# Tuning a minibinder against coiled-coil-helix-coiled-coil-helix domain-containing protein 7

The target was coiled-coil-helix-coiled-coil-helix domain-containing protein 7, from Polyphaga.

Target sequence: MKNKNAELYNPCLKEQNLTYKCYDRNNYDREKCFFEIENYKACKKFWGEVSSFRRRQGIKPLLPPVEEREKIREEYLTKKNKQN

Starting binder sequence: MTEKEKIENNKLLLFLSFFFDNIINRAEAEDDEALDELQELDKEVEELLEKVQGKPKEEILKAYREFSRLVAEVLEEIKKRQ

In silico complex, binder last:
Amino acid sequence: MKNKNAELYNPCLKEQNLTYKCYDRNNYDREKCFFEIENYKACKKFWGEVSSFRRRQGIKPLLPPVEEREKIREEYLTKKNKQN
Amino acid sequence: MTEKEKIENNKLLLFLSFFFDNIINRAEAEDDEALDELQELDKEVEELLEKVQGKPKEEILKAYREFSRLVAEVLEEIKKRQ
Repeated sequence: MKNKNAELYNPCLKEQNLTYKCYDRNNYDREKCFFEIENYKACKKFWGEVSSFRRRQGIKPLLPPVEEREKIREEYLTKKNKQN
Repeated sequence: MTEKEKIENNKLLLFLSFFFDNIINRAEAEDDEALDELQELDKEVEELLEKVQGKPKEEILKAYREFSRLVAEVLEEIKKRQ
């Protein structure tokens, strides 16, 4: 049985990697990477809210499978734009 | 504090921040019933890591030891309730 990759458990792995890259190119100056840090925090908040919603609805697993995540993210962005 | 020390400390803090996030994310995936506790733990670790931004390495390491104990205690309590 193959080990599951970190993306399975971390829906924000890409955002983490973008933050690492920003730090590397900016000599670890945290203030220069404000947007990447905030983007990662927003990603964590989004998936935490998705998990909490799914628990309230009785939907399992609470963190959606990897293959469903892009569709869910796109639906959230579309819904947010229409409700403005 | 020298510029080199500031750089090394920022690198350490970034690694610690994501290290704990990854541990907590894995626990959330393995135990749906502990979601609220693990989300609160993640918030607590994030707040504590923010408090040591810009601090000397000794304070960062002291905080790391405290964070490690906190995370281990919460994970152990969750396992006991299974």

All structures, and all verdicts on whether a swap strengthened, weakened or preserved binding, were computed rather than measured.

## Round 1: Lys11Arg

When Lys11Arg was introduced, the complex with the target was predicted to be about as tight as that of the reference, meaning the best design so far, here the starting binder. Lys11, in the binder's first helix, lay against Tyr28 in a target loop, and arginine did the same. Both have long, positively charged side chains that can rest along an aromatic ring, which probably made them interchangeable. The reference kept lysine.

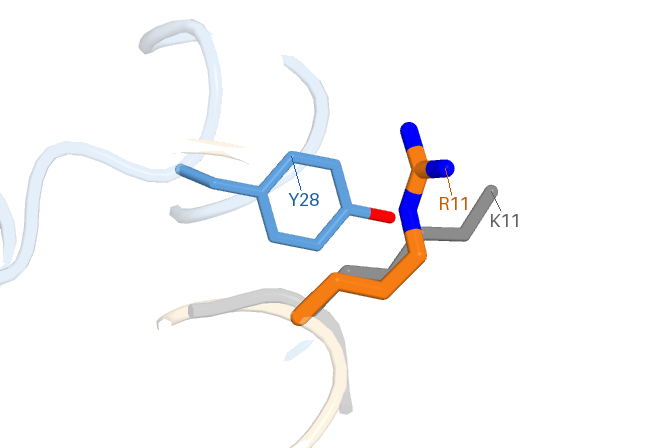
Lys11Arg beside the target's Tyr28, with the old side chain in gray, the new one in orange and the target residue in blue. Only one of the repeated predictions is pictured each time, with dashes for its possible hydrogen bonds; a bond that most other predictions lack is treated as absent in the text.

## Round 2: Phe18Glu

After Phe18Glu, the binder showed a large loss in predicted affinity relative to the reference. From the first helix, Phe18 had packed against the target's Gln16, Thr19, Tyr20 and Tyr40, whereas glutamate reached only Tyr20. Elsewhere, the binder's Asn22 lost its hydrogen bonds and its Leu35 lost contact with target Arg55, although its Glu46 gained packing against target Lys41. A charged group was probably a poor substitute for a nonpolar ring in this tyrosine-lined site. The swap was discarded.

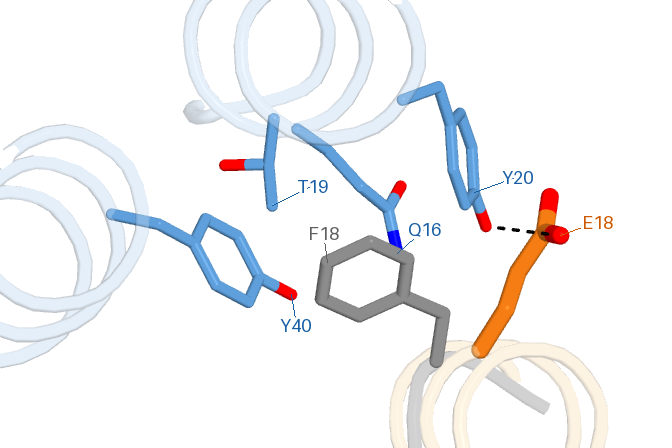
Phe18Glu among the target's Gln16, Thr19, Tyr20 and Tyr40.

## Round 3: Arg26Lys

Binding-wise, the Arg26Lys variant was predicted to be essentially unchanged. Arg26, in the first helix, had leaned on the target's Tyr9, while lysine found no lasting partner. Farther away, the binder's Gln53 gained a hydrogen bond to target Arg30. Either the Tyr9 contact was worth little or the new bond offset its loss. The reference retained arginine.

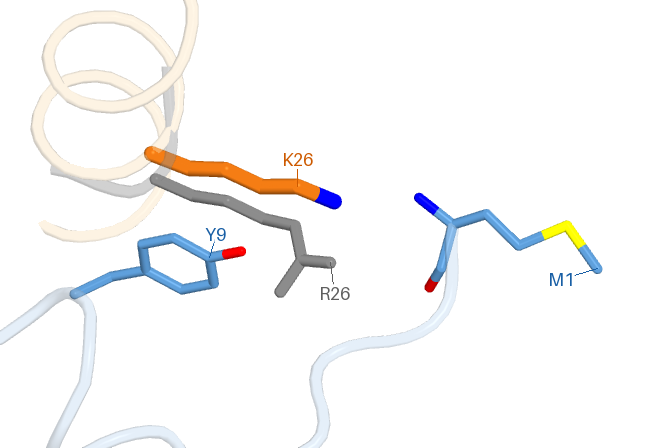
Arg26Lys with the target's Met1 and Tyr9.

## Round 4: Asn22Thr

When Asn22Thr was introduced, the modelled complex was neither clearly tighter nor clearly weaker. Asn22, in the binder's first helix, had formed hydrogen bonds with the target's Asn10 and Gln16. The shorter threonine held neither, and the bond between binder Gln53 and target Arg30 appeared again. Hydrogen bonds between polar groups often bring little net gain because they replace bonds to water, which may explain the tolerance. Asparagine stayed.

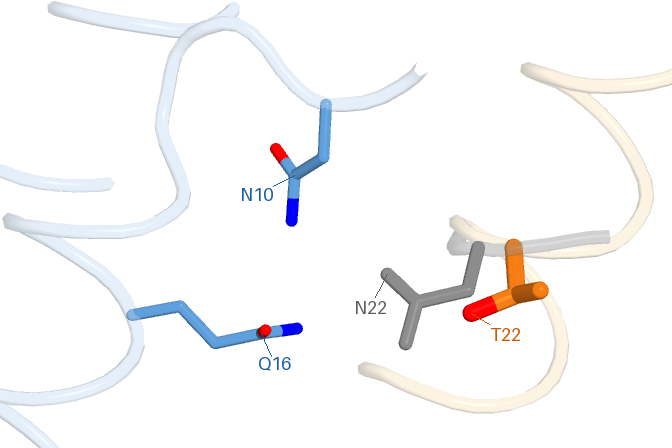
Asn22Thr near the target's Asn10 and Gln16.

## Round 5: Phe18Met

After Phe18Met, the binder's predicted affinity was on a par with the reference. Methionine kept the ring's contacts with the target's Gln16, Thr19, Tyr20 and Tyr40, and the binder's nearby Leu14 additionally touched target Tyr28. Set beside the glutamate result, this suggested that the site needed nonpolar bulk, which a flexible chain could supply as well as an aromatic ring. With no advantage to methionine, the reference kept Phe18.

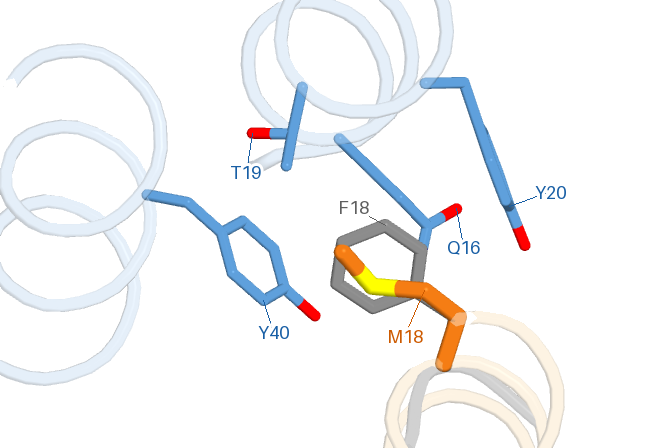
Phe18Met with the target's Gln16, Thr19, Tyr20 and Tyr40.

## Round 6: Leu14Tyr

Binding-wise, the Leu14Tyr variant was predicted to be severely impaired. Leu14, in the first helix, had nestled against the target's Tyr20 and Tyr23. Tyrosine kept both partners and added target Tyr28, while the binder's Asp21 gained a hydrogen bond to target Gln16.

However, the binder's Ile7 lost its contact with target Tyr28, and its Phe18 came away from target Thr19 and Tyr40. The larger, more polar side chain probably fitted poorly and disturbed the packing on either side, so a new contact at the swapped position was a misleading guide. The swap was dropped.

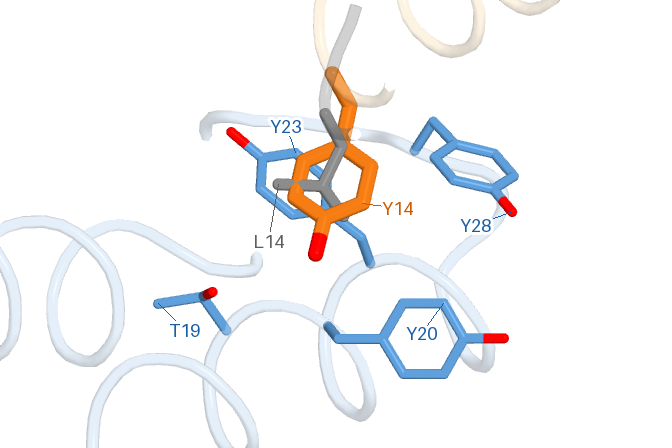
Leu14Tyr among the target's Thr19, Tyr20, Tyr23 and Tyr28.

## Round 7: Asp42Pro

When Asp42Pro was introduced, the complex was predicted to be weaker. Asp42, in the binder's second helix, had formed a salt bridge with the target's Lys44. Proline made no stable contact, and the binder's Gln39 also lost its hydrogen bond to the backbone of target Gly48. Proline lacks both the negative charge and the backbone amide hydrogen that helps hold a helix together. The cost could therefore have come from the missing bridge, a distorted helix or both. The reference kept aspartate.

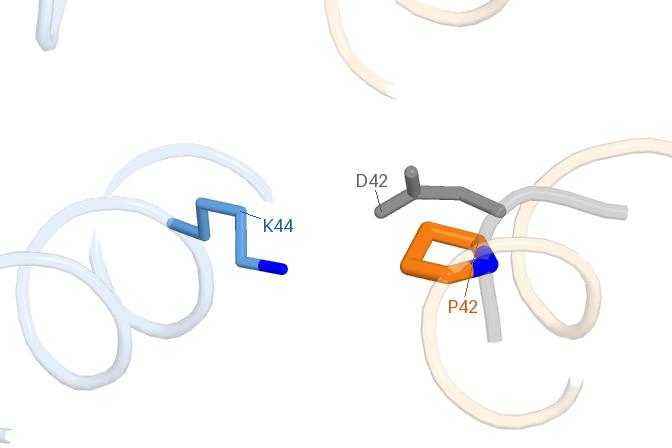
Asp42Pro opposite the target's Lys44.

## Round 8: Arg26Ile

After Arg26Ile, the binder was expected to roughly match the reference in affinity. Isoleucine rested against the target's Tyr9, as arginine had, despite being shorter and uncharged. The contact apparently needed no positive charge, but a purely nonpolar side chain earned nothing extra. The swap was not carried forward.

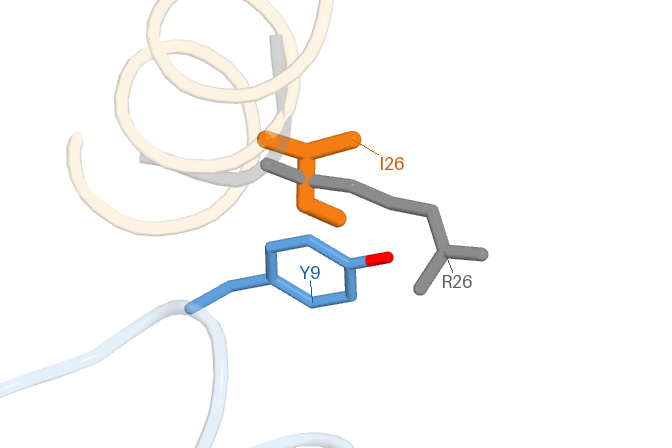
Arg26Ile beside the target's Tyr9.

## Round 9: Arg26Leu

Binding-wise, the Arg26Leu variant was computed to be about level with the reference. Leucine also took over arginine's contact with the target's Tyr9. It generally suits a helix better than isoleucine, yet that brought no evident benefit. With lysine, isoleucine and leucine all tolerated, binder position 26 looked permissive, and arginine remained.

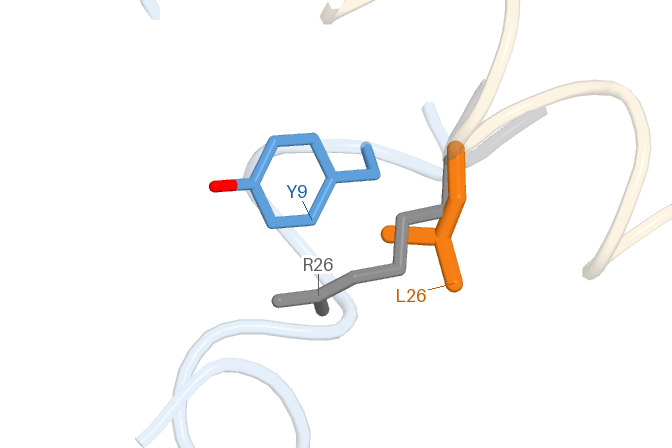
Arg26Leu next to the target's Tyr9.

## Round 10: Leu14Asp

When Leu14Asp was introduced, the complex was predicted to be far weaker. Leucine had packed against the target's Tyr20 and Tyr23, but the aspartate variant could not be placed on the target with confidence, so its contacts could not be read. A short, charged side chain would be costly to shield from water between aromatic rings. Together with the tyrosine result, this suggested that binder position 14 needed both the right size and a nonpolar character. Leucine stayed.

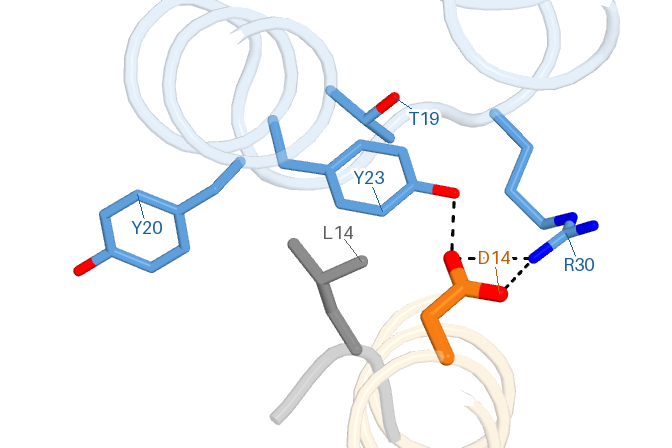
Leu14Asp with the target's Thr19, Tyr20, Tyr23 and Arg30.

## Round 11: Asp32Glu

After Asp32Glu, the binder showed a gain in predicted affinity over the reference. Asp32, in the loop between the binder's first two helices, had touched only Leu62 in a target loop. Glutamate packed against both Pro61 and Leu62 of the target and formed a hydrogen bond to the Leu62 backbone.

The charge was the same, so the benefit probably came from reach. One extra methylene group could offer more surface for packing and bring the carboxylate to a backbone amide, which is often free to bond in a loop. This variant became the reference.

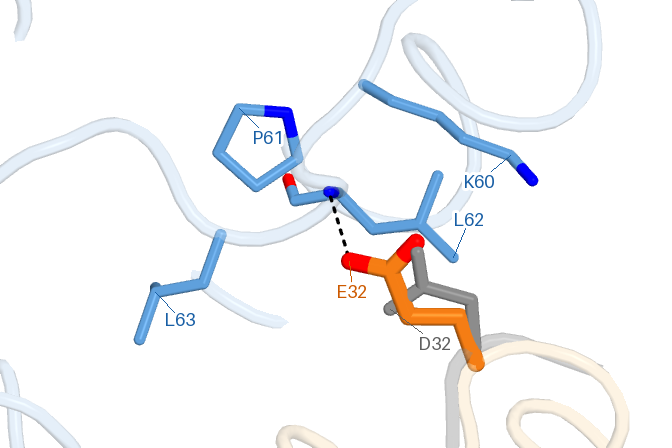
Asp32Glu beside the target's Lys60, Pro61, Leu62 and Leu63.

## Round 12: Asn25Met

Binding-wise, the Asn25Met variant was predicted to be improved over the Glu32 reference. Asn25, in the binder's first helix, had been hydrogen-bonded to the target's Asn10 in the starting design, but in this reference it only grazed target Tyr9 and Asn10. Methionine packed against both and extended to target Tyr40 and Lys44.

Its long, flexible, nonpolar side chain probably filled space that asparagine had left open between the tyrosine rings and the hydrocarbon stem of the lysine. The gain came even though the binder's Glu46 lost its salt bridge to target Lys44. The new reference carried both Met25 and Glu32.

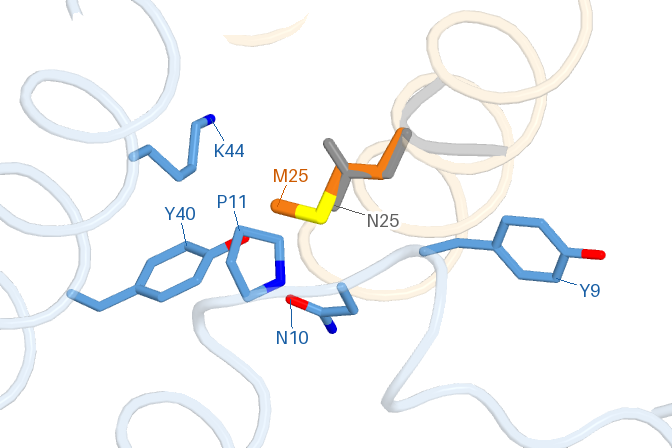
Asn25Met among the target's Tyr9, Asn10, Pro11, Tyr40 and Lys44.

## Round 13: Arg26Lys

When Arg26Lys was introduced into this reference, the predicted strength of the complex was much the same. This time lysine, now next to the binder's Met25, preserved arginine's contact with the target's Tyr9. The swap had thus been neutral both with and without that contact, suggesting that it contributed little. Arginine was retained.

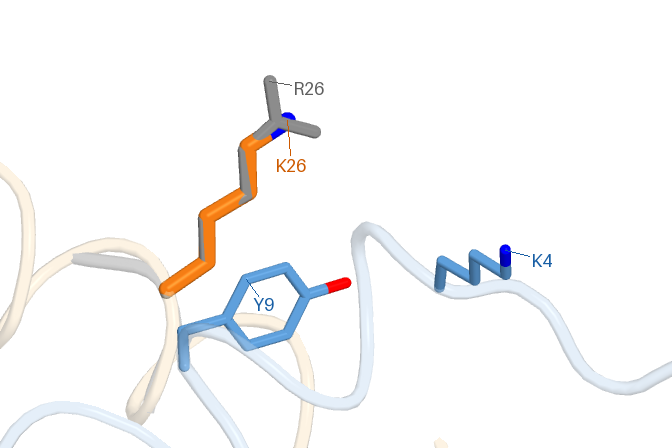
Arg26Lys with the target's Lys4 and Tyr9.

## Round 14: Glu33Asp

After Glu33Asp, the binder showed parity with the reference in predicted affinity. Position 33 lay in the binder's loop, right after Glu32, but neither glutamate nor aspartate engaged the target consistently. The methylene group that had mattered one position earlier seemed irrelevant where there was no partner to reach. The reference kept Glu33.

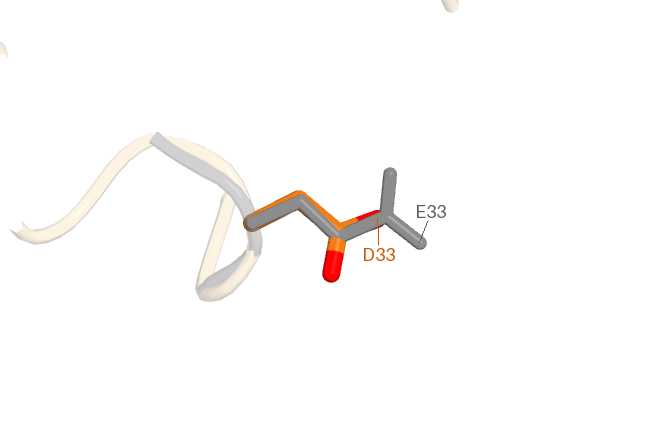
Glu33Asp, with no target residue close enough to be drawn.

## Round 15: Lys11Arg

Binding-wise, the Lys11Arg variant of the current reference was predicted to be effectively unchanged. Arginine again lay against the target's Tyr28, just as lysine did. The gains at binder positions 25 and 32 had apparently created no preference between the two basic residues here, and lysine stayed.

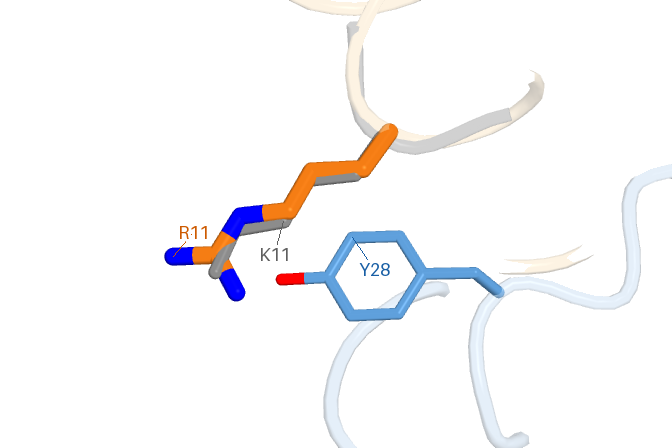
Lys11Arg against the target's Tyr28.

## Round 16: Phe15His

When Phe15His was introduced, the modelled complex was about as tight as before. Phe15, in the binder's first helix, only brushed the target's Tyr20 in this reference, whereas histidine packed against it. Tolerance of a smaller, more polar ring suggested that this position lay at the rim of the interface, where a firmer contact added little. The swap was not adopted.

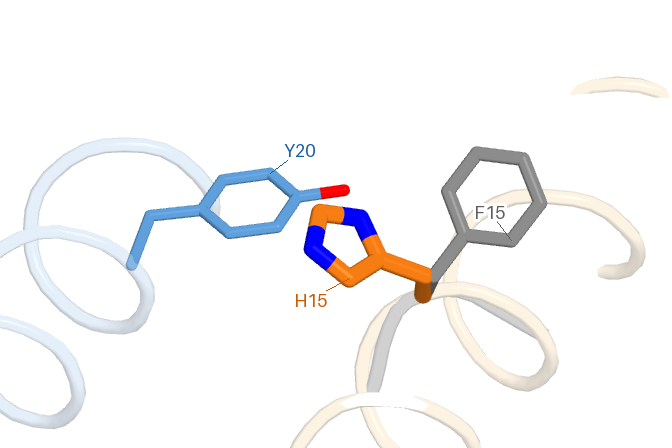
Phe15His beside the target's Tyr20.

## The best design

The best design carried Asn25Met/Asp32Glu. It was predicted to bind far better than the starting binder, and its interface was modelled with confidence.

Final binder sequence: MTEKEKIENNKLLLFLSFFFDNIIMRAEAEDEEALDELQELDKEVEELLEKVQGKPKEEILKAYREFSRLVAEVLEEIKKRQ

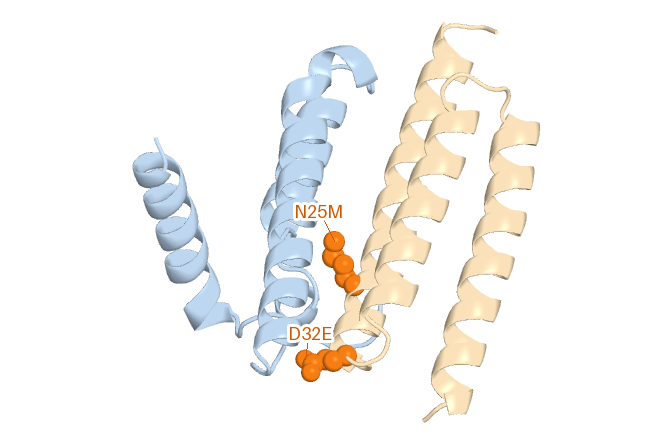
The whole final complex, with the target in pale blue, the binder in pale orange and the side chains that differ from the start as orange spheres.

## What this target wants from a binder

The predictions favored well-fitted nonpolar side chains along the binder's first helix, facing the target's tyrosines. Position 14 did best with leucine against target Tyr20 and Tyr23. Position 18 accepted phenylalanine or methionine against target Gln16, Thr19, Tyr20 and Tyr40. Position 25 did better with methionine, which reached from target Tyr9 to Tyr40 and Lys44.

Beyond that helix, the models favored glutamate at binder position 32, long enough to bond to the backbone of target Leu62. They also preferred aspartate to proline at position 42, opposite target Lys44. The binder's Asp21, Asp36, Glu46 and Glu50 paired with the target's Lys44, Arg55, Lys41 and Arg30, respectively, although their individual worth was not tested. Binder positions 11, 15, 22, 26 and 33 tolerated the swaps tried without benefiting from them.

The predictions argued against acidic side chains at binder positions 14 and 18, a ring as bulky as tyrosine at 14, and proline at 42 in the second helix. They favored extending side chains toward nearby target surface while leaving the packing of Leu14 and Phe18 intact.